# Designing a minibinder against a bacterial HEPN domain-containing protein

Our target is a bacterial HEPN domain-containing protein.

Target sequence: MTKEHAEHNESACDFLLESEKYNDWVVTTAFYSALHFVQHEIFPLTIGDDTWENFDDYFAYRLKNESRTINKHSVTDELVKVHFNVALTNYRFLSDSCWNARYKRYKVSIDLAKAARRRLAQLKEFLTN

Starting binder sequence: SEAEERRMVTEVFENFIETMSEYETDDEIDAMLADDEDDDDEGRALFRRLWRRYRRRRLARRQ

The two are predicted to dock like this:
Amino acid sequence: MTKEHAEHNESACDFLLESEKYNDWVVTTAFYSALHFVQHEIFPLTIGDDTWENFDDYFAYRLKNESRTINKHSVTDELVKVHFNVALTNYRFLSDSCWNARYKRYKVSIDLAKAARRRLAQLKEFLTN
Amino acid sequence: SEAEERRMVTEVFENFIETMSEYETDDEIDAMLADDEDDDDEGRALFRRLWRRYRRRRLARRQ
């Protein structure tokens, strides 16, 4: 499920980091691992009398009830801010690093890739304590 | 060997493409992987090729 997806991305991150050849993909897999870990911990989500079993159900609800366009990344960021504020800085570091790797055409240094892996580990620690 | 590494990386990338497709639209992934004439990154080129194959396969299933 969501936790298994997070663990698969974490394993991919560790494998890609080992050779030091795929640093942008280390950053990217670290972010998606974090994304699935936070969703695993947040759902099922209950607000008032409503419960959503998973992120997709909650996002579908948000789409129907928002007057403007939203996206899955902004909704997930909001949920981390509300439910796991202590991990927010780590989550946003990963999100920003992933965005920069994808759209700015950065060459991702091994140091940045290692930092992303450490931020994932720190985020995981916050989620389980 | 480089051939073994490439096979292992290919498997990792194929699994990750499925993960990305759950959160990103095809247009967003296409934009992320857009070609750059000066880009000779072997990993990015491999990922782009695997993505194009995956998208083609998925569209064929949806007929």

Every structure and binding outcome here comes from computation, and none has been measured.

## The first helix and its neighbours

We begin with E5A/L46I, and predicted binding is about the same. The binder's Glu5 forms a salt bridge with target Lys21 and a hydrogen bond to Tyr22, whereas alanine only grazes target Phe15. Binder Glu42 takes up a salt bridge with Lys21, which may compensate. Position 46 has no lasting target contact as either residue. The starting sequence remains our reference, the best design so far.

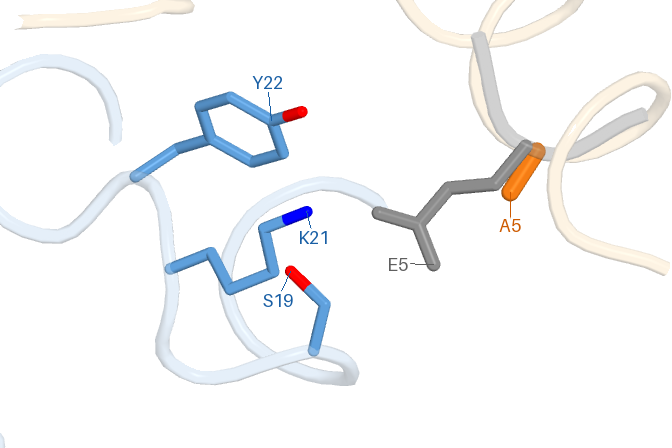
E5A near target Ser19, Lys21 and Tyr22, with the old side chain in gray, the new one in orange and target residues in blue. The close-ups each come from a single predicted structure, whose polar contacts are dashed; the text goes by what most predictions agree on, which may be fewer bonds.

Y23Q is predicted to be harmless, though no help. Binder Tyr23 lies against target Tyr32, Leu35, His36, Phe55 and Lys72 and hydrogen-bonds to Gln39. Glutamine reaches only Tyr32 and Leu35, while binder Arg44 comes to rest on target Arg105. A broad footprint, it seems, need not make a residue essential. We keep the reference.

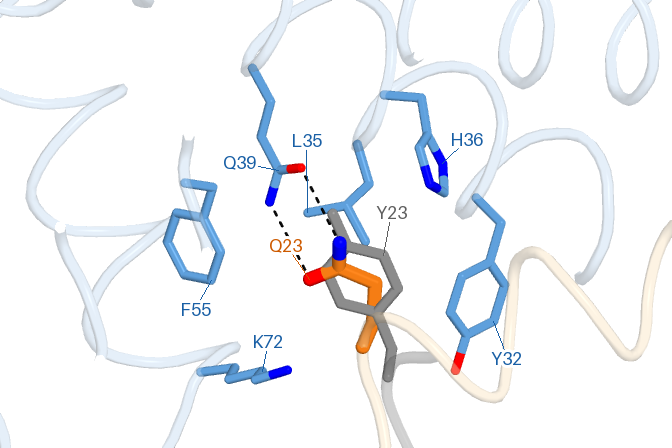
Y23Q among target Tyr32, Leu35, His36, Gln39, Phe55 and Lys72.

In the second helix, E28Y/L33V also leaves predicted binding level. Binder Glu28 just brushes target Tyr103, and the tyrosine replacing it leans on target Arg102. Position 33 makes no consistent contact before or after. Binder Arg44 also loses its close approach to the like charge of target Arg105, yet none of this adds up to an advantage, and the reference stands.

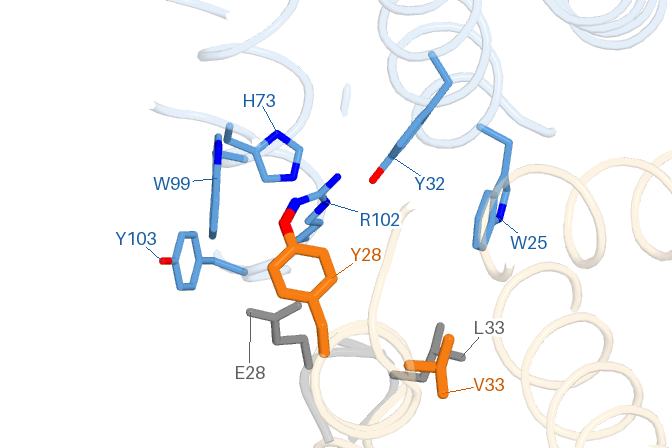
E28Y/L33V with surrounding target residues, including Arg102 and Tyr103.

Back on the first helix, F16Q brings a predicted gain. Binder Phe16 touches target Trp25, Thr28, Thr29 and Tyr32, and glutamine retains only Thr28. The lost contacts do not explain an improvement, but perhaps a slimmer, polar side chain suits the space beside these threonines better than a ring does. This design becomes the reference.

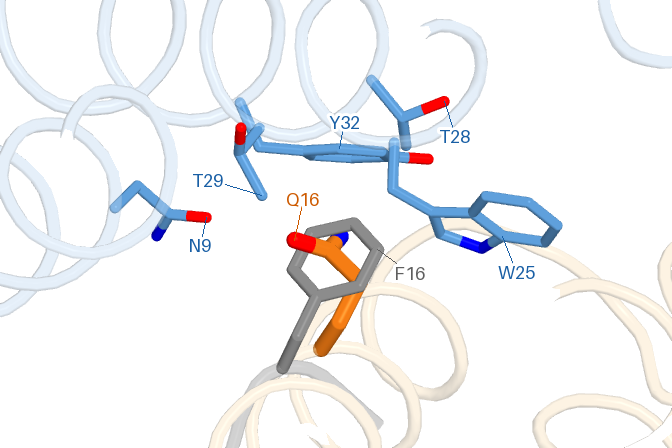
F16Q beside target Asn9, Trp25, Thr28, Thr29 and Tyr32.

With D36N, in the loop after the second helix, we see no real change in predicted binding. Asparagine still rests against target Arg105, but being neutral, it gives up the salt bridge that aspartate makes there. A new salt bridge between binder Arg44 and target Asp24 may offset that. The reference keeps Asp36.

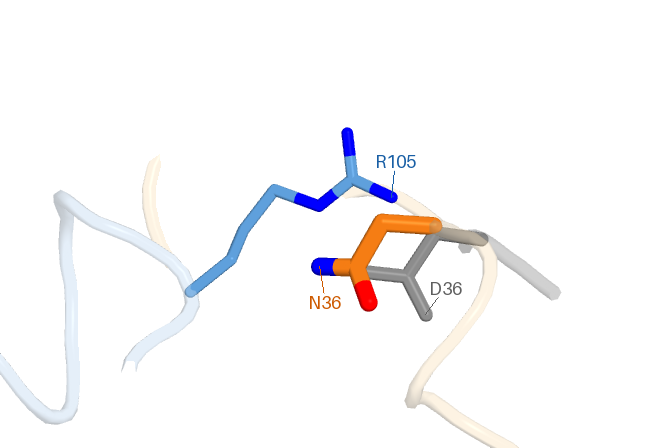
D36N next to target Arg105.

## The hydrophobic patch around target Phe15 and Leu16

V12L/M32D produces a large predicted loss. Binder Val12 contacts target Ala12, Phe15 and Leu16, and leucine loses touch with Leu16. At binder position 32, aspartate keeps methionine's contacts with target Arg102 and Tyr103 and adds a salt bridge to the arginine. Elsewhere, binder Met20 meets that arginine, and binder Glu24 loses its hydrogen bond to target His73. Leucine may be the wrong shape, or aspartate may be costly to strip of water, but we cannot separate the effects. Neither mutation goes forward.

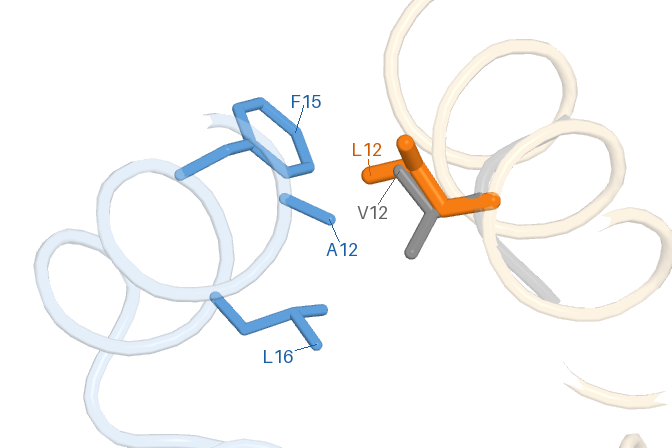
V12L against target Ala12, Phe15 and Leu16.

Now take V12I, which is predicted to strengthen binding. Isoleucine preserves valine's contacts with target Ala12, Phe15 and Leu16, although binder Val9 no longer touches Phe15. Like valine, isoleucine branches right next to the backbone, so it plausibly fills the patch more fully while keeping a similar shape. Ile12 joins Gln16 in the reference.

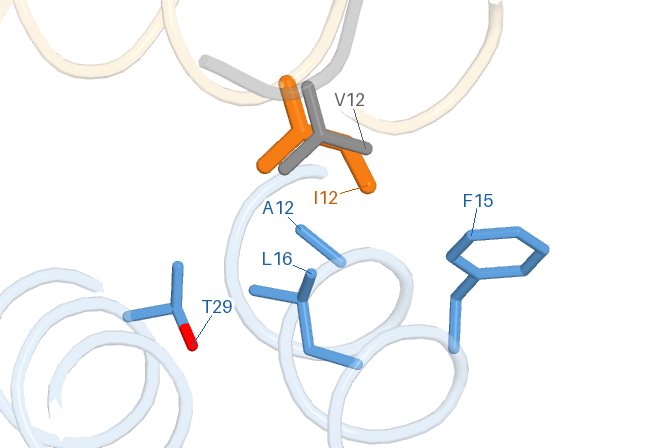
V12I with target Ala12, Phe15, Leu16 and Thr29.

One position along, F13W is predicted to weaken binding. In the reference, binder Phe13 sits against target Trp25. Tryptophan keeps that partner and also reaches target Leu16 and Tyr22. The contacts alone give no reason for the loss, though the larger ring may fit awkwardly. We stay with phenylalanine.

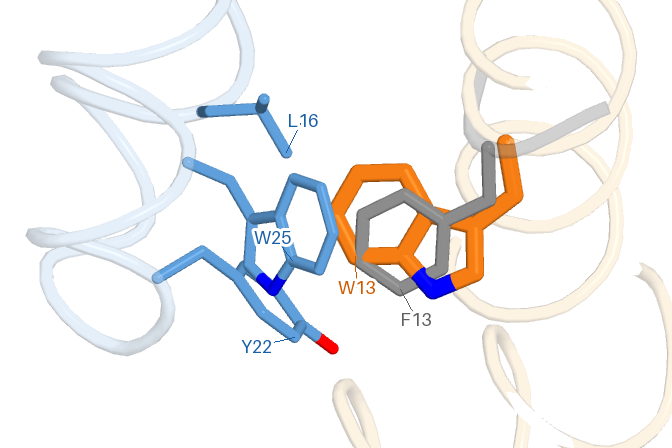
F13W beside target Leu16, Tyr22 and Trp25.

## Around target Tyr22, Trp25 and Arg102

Predicted binding is stronger with M20W/D35L. Binder Met20 touches only target Tyr32, while tryptophan spans Trp25, Thr28, Tyr32 and Arg102, offering a broad, flat surface of the kind that suits aromatic rings and arginine. In the binder's loop, Asp35 has no stable partner on the target, but leucine settles against target Tyr103 and makes a backbone hydrogen bond to Lys104. Binder Glu24 loses its packing against target His73. Either mutation could account for the gain, and both enter the reference.

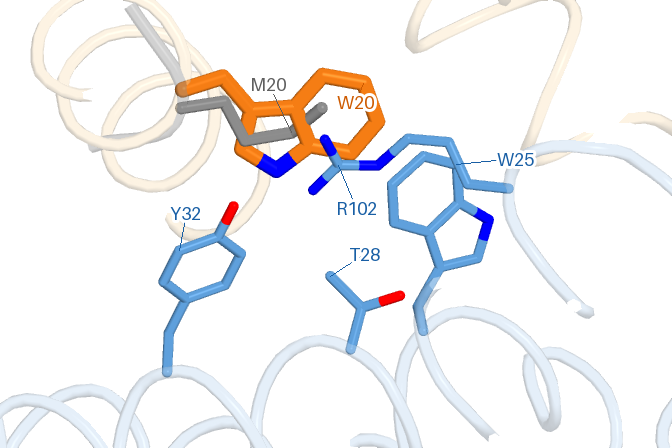
M20W among target Trp25, Thr28, Tyr32 and Arg102.

E5Q makes no appreciable difference to predicted binding. Glutamine trades the salt bridge with target Lys21 and the hydrogen bond to Tyr22 for contact with target Phe15. Together with the earlier alanine, this suggests that those polar links are dispensable. The reference is unchanged.

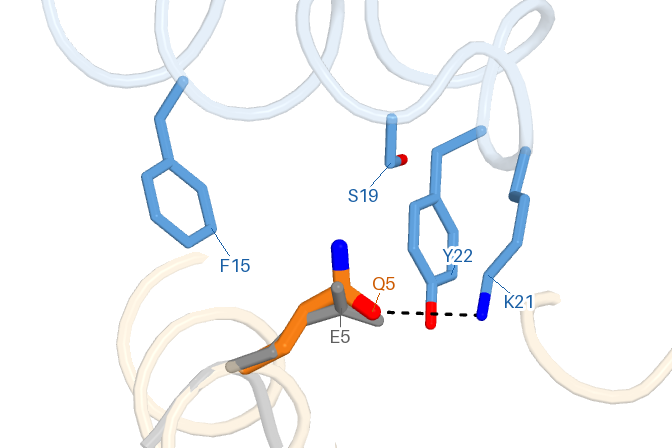
E5Q near target Phe15, Ser19, Lys21 and Tyr22.

On the third helix, F47Y is predicted to be very harmful. Both rings touch target Trp25, but with tyrosine the binder shifts on the target. Binder Val9 picks up target Leu16 and Trp25, and binder Trp20 hydrogen-bonds to target Asn9. Meanwhile, binder Asn15 loses its hydrogen bond to target His8, and binder Gln16 and Thr19 part from target Thr29 and Tyr32, respectively. The added hydroxyl may be hard to accommodate without disturbing the rest of the interface. Phe47 stays.

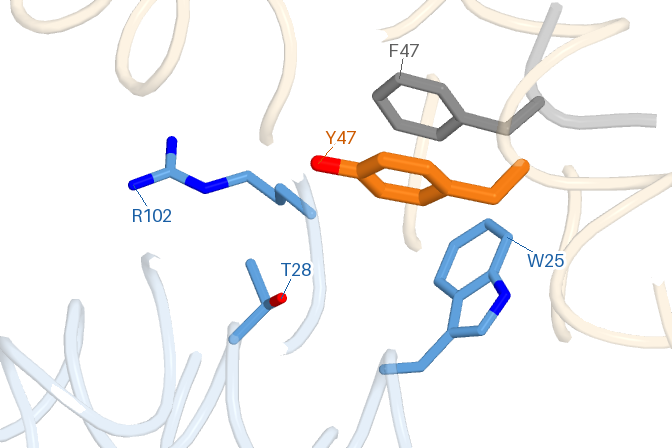
F47Y with target Trp25, Thr28 and Arg102.

At the same position, F47L gives a predicted loss, though a less severe one. Leucine still meets target Trp25, but binder Arg44 loses its hydrogen bond to the backbone of target Arg102. Taken together, these designs suggest a preference for a flat, wholly nonpolar ring here, and the reference retains it.

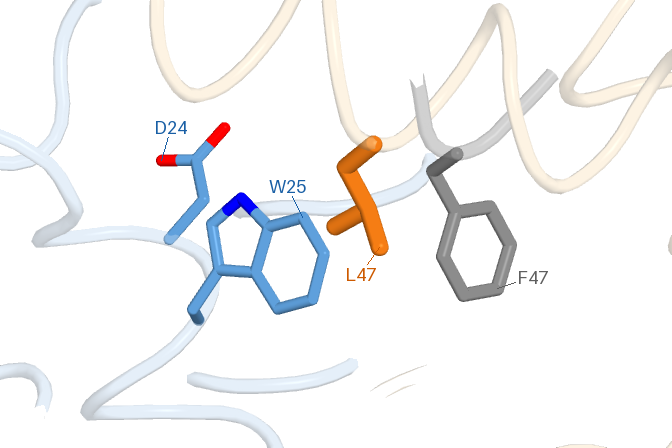
F47L beside target Asp24 and Trp25.

With F13E, predicted binding is far weaker. Binder Phe13 rests on target Trp25, but the glutamate design yields no reliable bound arrangement, so we cannot describe its contacts. A likely reading is that a charged carboxylate is a poor substitute for a ring against this hydrophobic surface. We set the design aside.

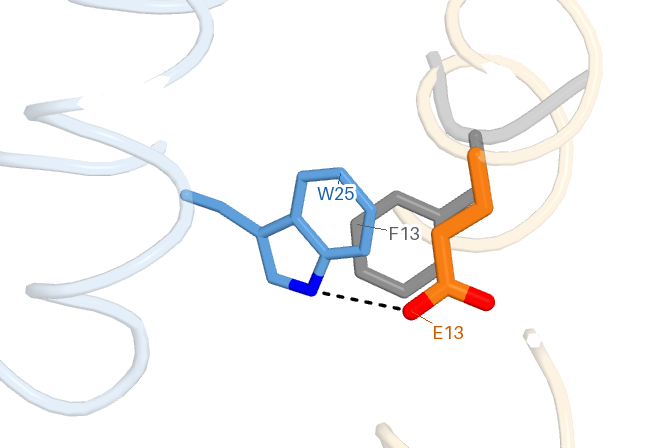
F13E next to target Trp25.

W20M puts methionine back while leaving binder Leu35 in place, and the result is a predicted loss. Methionine reaches target Tyr32 and Arg102 but lets go of Trp25 and Thr28. Binder Leu35 gains a backbone hydrogen bond to target Arg105, and binder Arg44 a salt bridge with target Asp24, without making up the difference. Because only position 20 changes, we can now credit tryptophan with a contribution of its own. It remains in the reference.

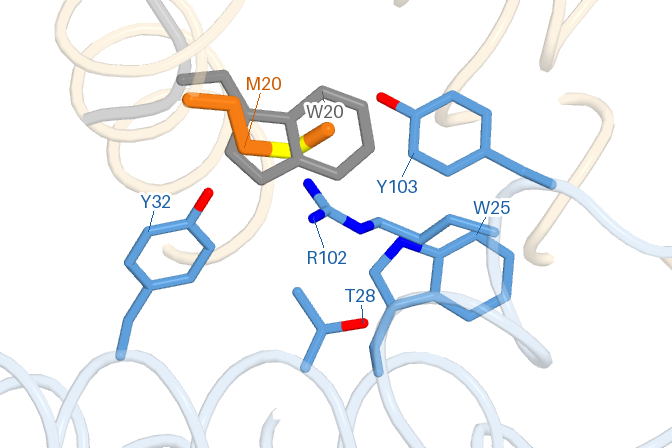
W20M among target Trp25, Thr28, Tyr32, Arg102 and Tyr103.

## The first helix's inner face and the acidic loop

M8K/Q16L is predicted to weaken binding. Lysine at binder position 8 touches target Phe15, as methionine does. Binder Gln16, in the current reference, hydrogen-bonds to target Asn9 and contacts Thr29. Leucine lies against target Trp25, Thr28 and Thr29 but cannot make that bond, and binder Arg44 gains a salt bridge with target Asp24. A polar preference at position 16 would fit both this result and F16Q, although placing a charge beside Phe15 could also be responsible. We carry neither mutation forward.

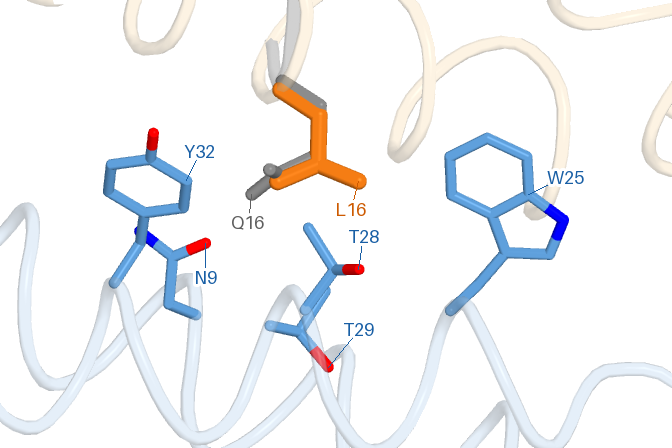
Q16L beside target Asn9, Trp25, Thr28, Thr29 and Tyr32.

D36N, made this time in the current reference, is again predicted to be harmless without being helpful. Binder Asp36 now lies against target Lys104 and forms a backbone hydrogen bond with it. Asparagine loses the packing but keeps the bond, which needs no side-chain charge and may explain the tolerance. The reference holds.

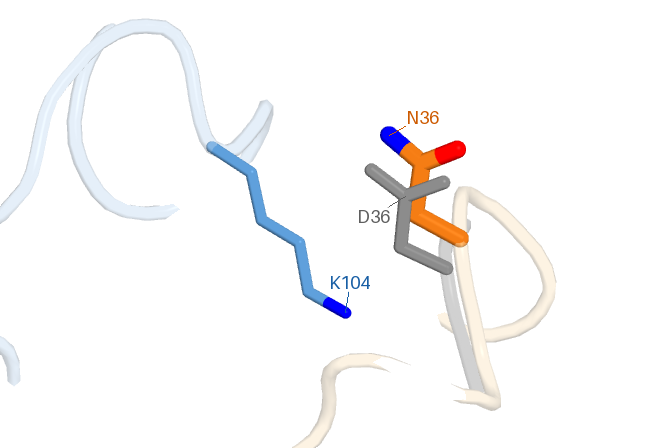
D36N next to target Lys104.

## The interface as a whole

The best design overall is V12I/F16Q/M20W/D35L. Its predicted binding is far stronger than that of the starting sequence, and its interface is modelled with confidence.

Final binder sequence: SEAEERRMVTEIFENQIETWSEYETDDEIDAMLALDEDDDDEGRALFRRLWRRYRRRRLARRQ

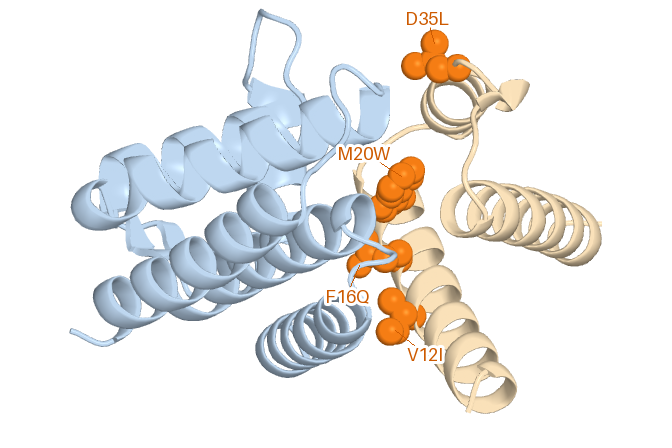
The final complex, with the target in pale blue, the binder in pale orange and the side chains of V12I/F16Q/M20W/D35L as orange spheres.

So what does this target want? The predictions favor aromatic side chains around its Trp25: phenylalanine at binder positions 13 and 47, and tryptophan at 20, reaching across to target Tyr32 and Arg102. They favor isoleucine at binder position 12, against target Ala12, Phe15 and Leu16, and polar glutamine at 16, near target Asn9 and Thr29. Binder Leu35 offers a nonpolar partner to target Tyr103, although its contribution is never isolated.

The predictions are tolerant of the changes tried at binder positions 5, 23 and 36, even when a salt bridge or hydrogen bond disappears. They argue against glutamate or a larger ring at 13, tyrosine or leucine at 47, methionine at 20 and phenylalanine at 16, and against V12L/M32D and M8K/Q16L as pairs. Added contacts alone are a poor guide here: what the predictions favor is a closely fitted hydrophobic core with a polar side chain beside it at position 16.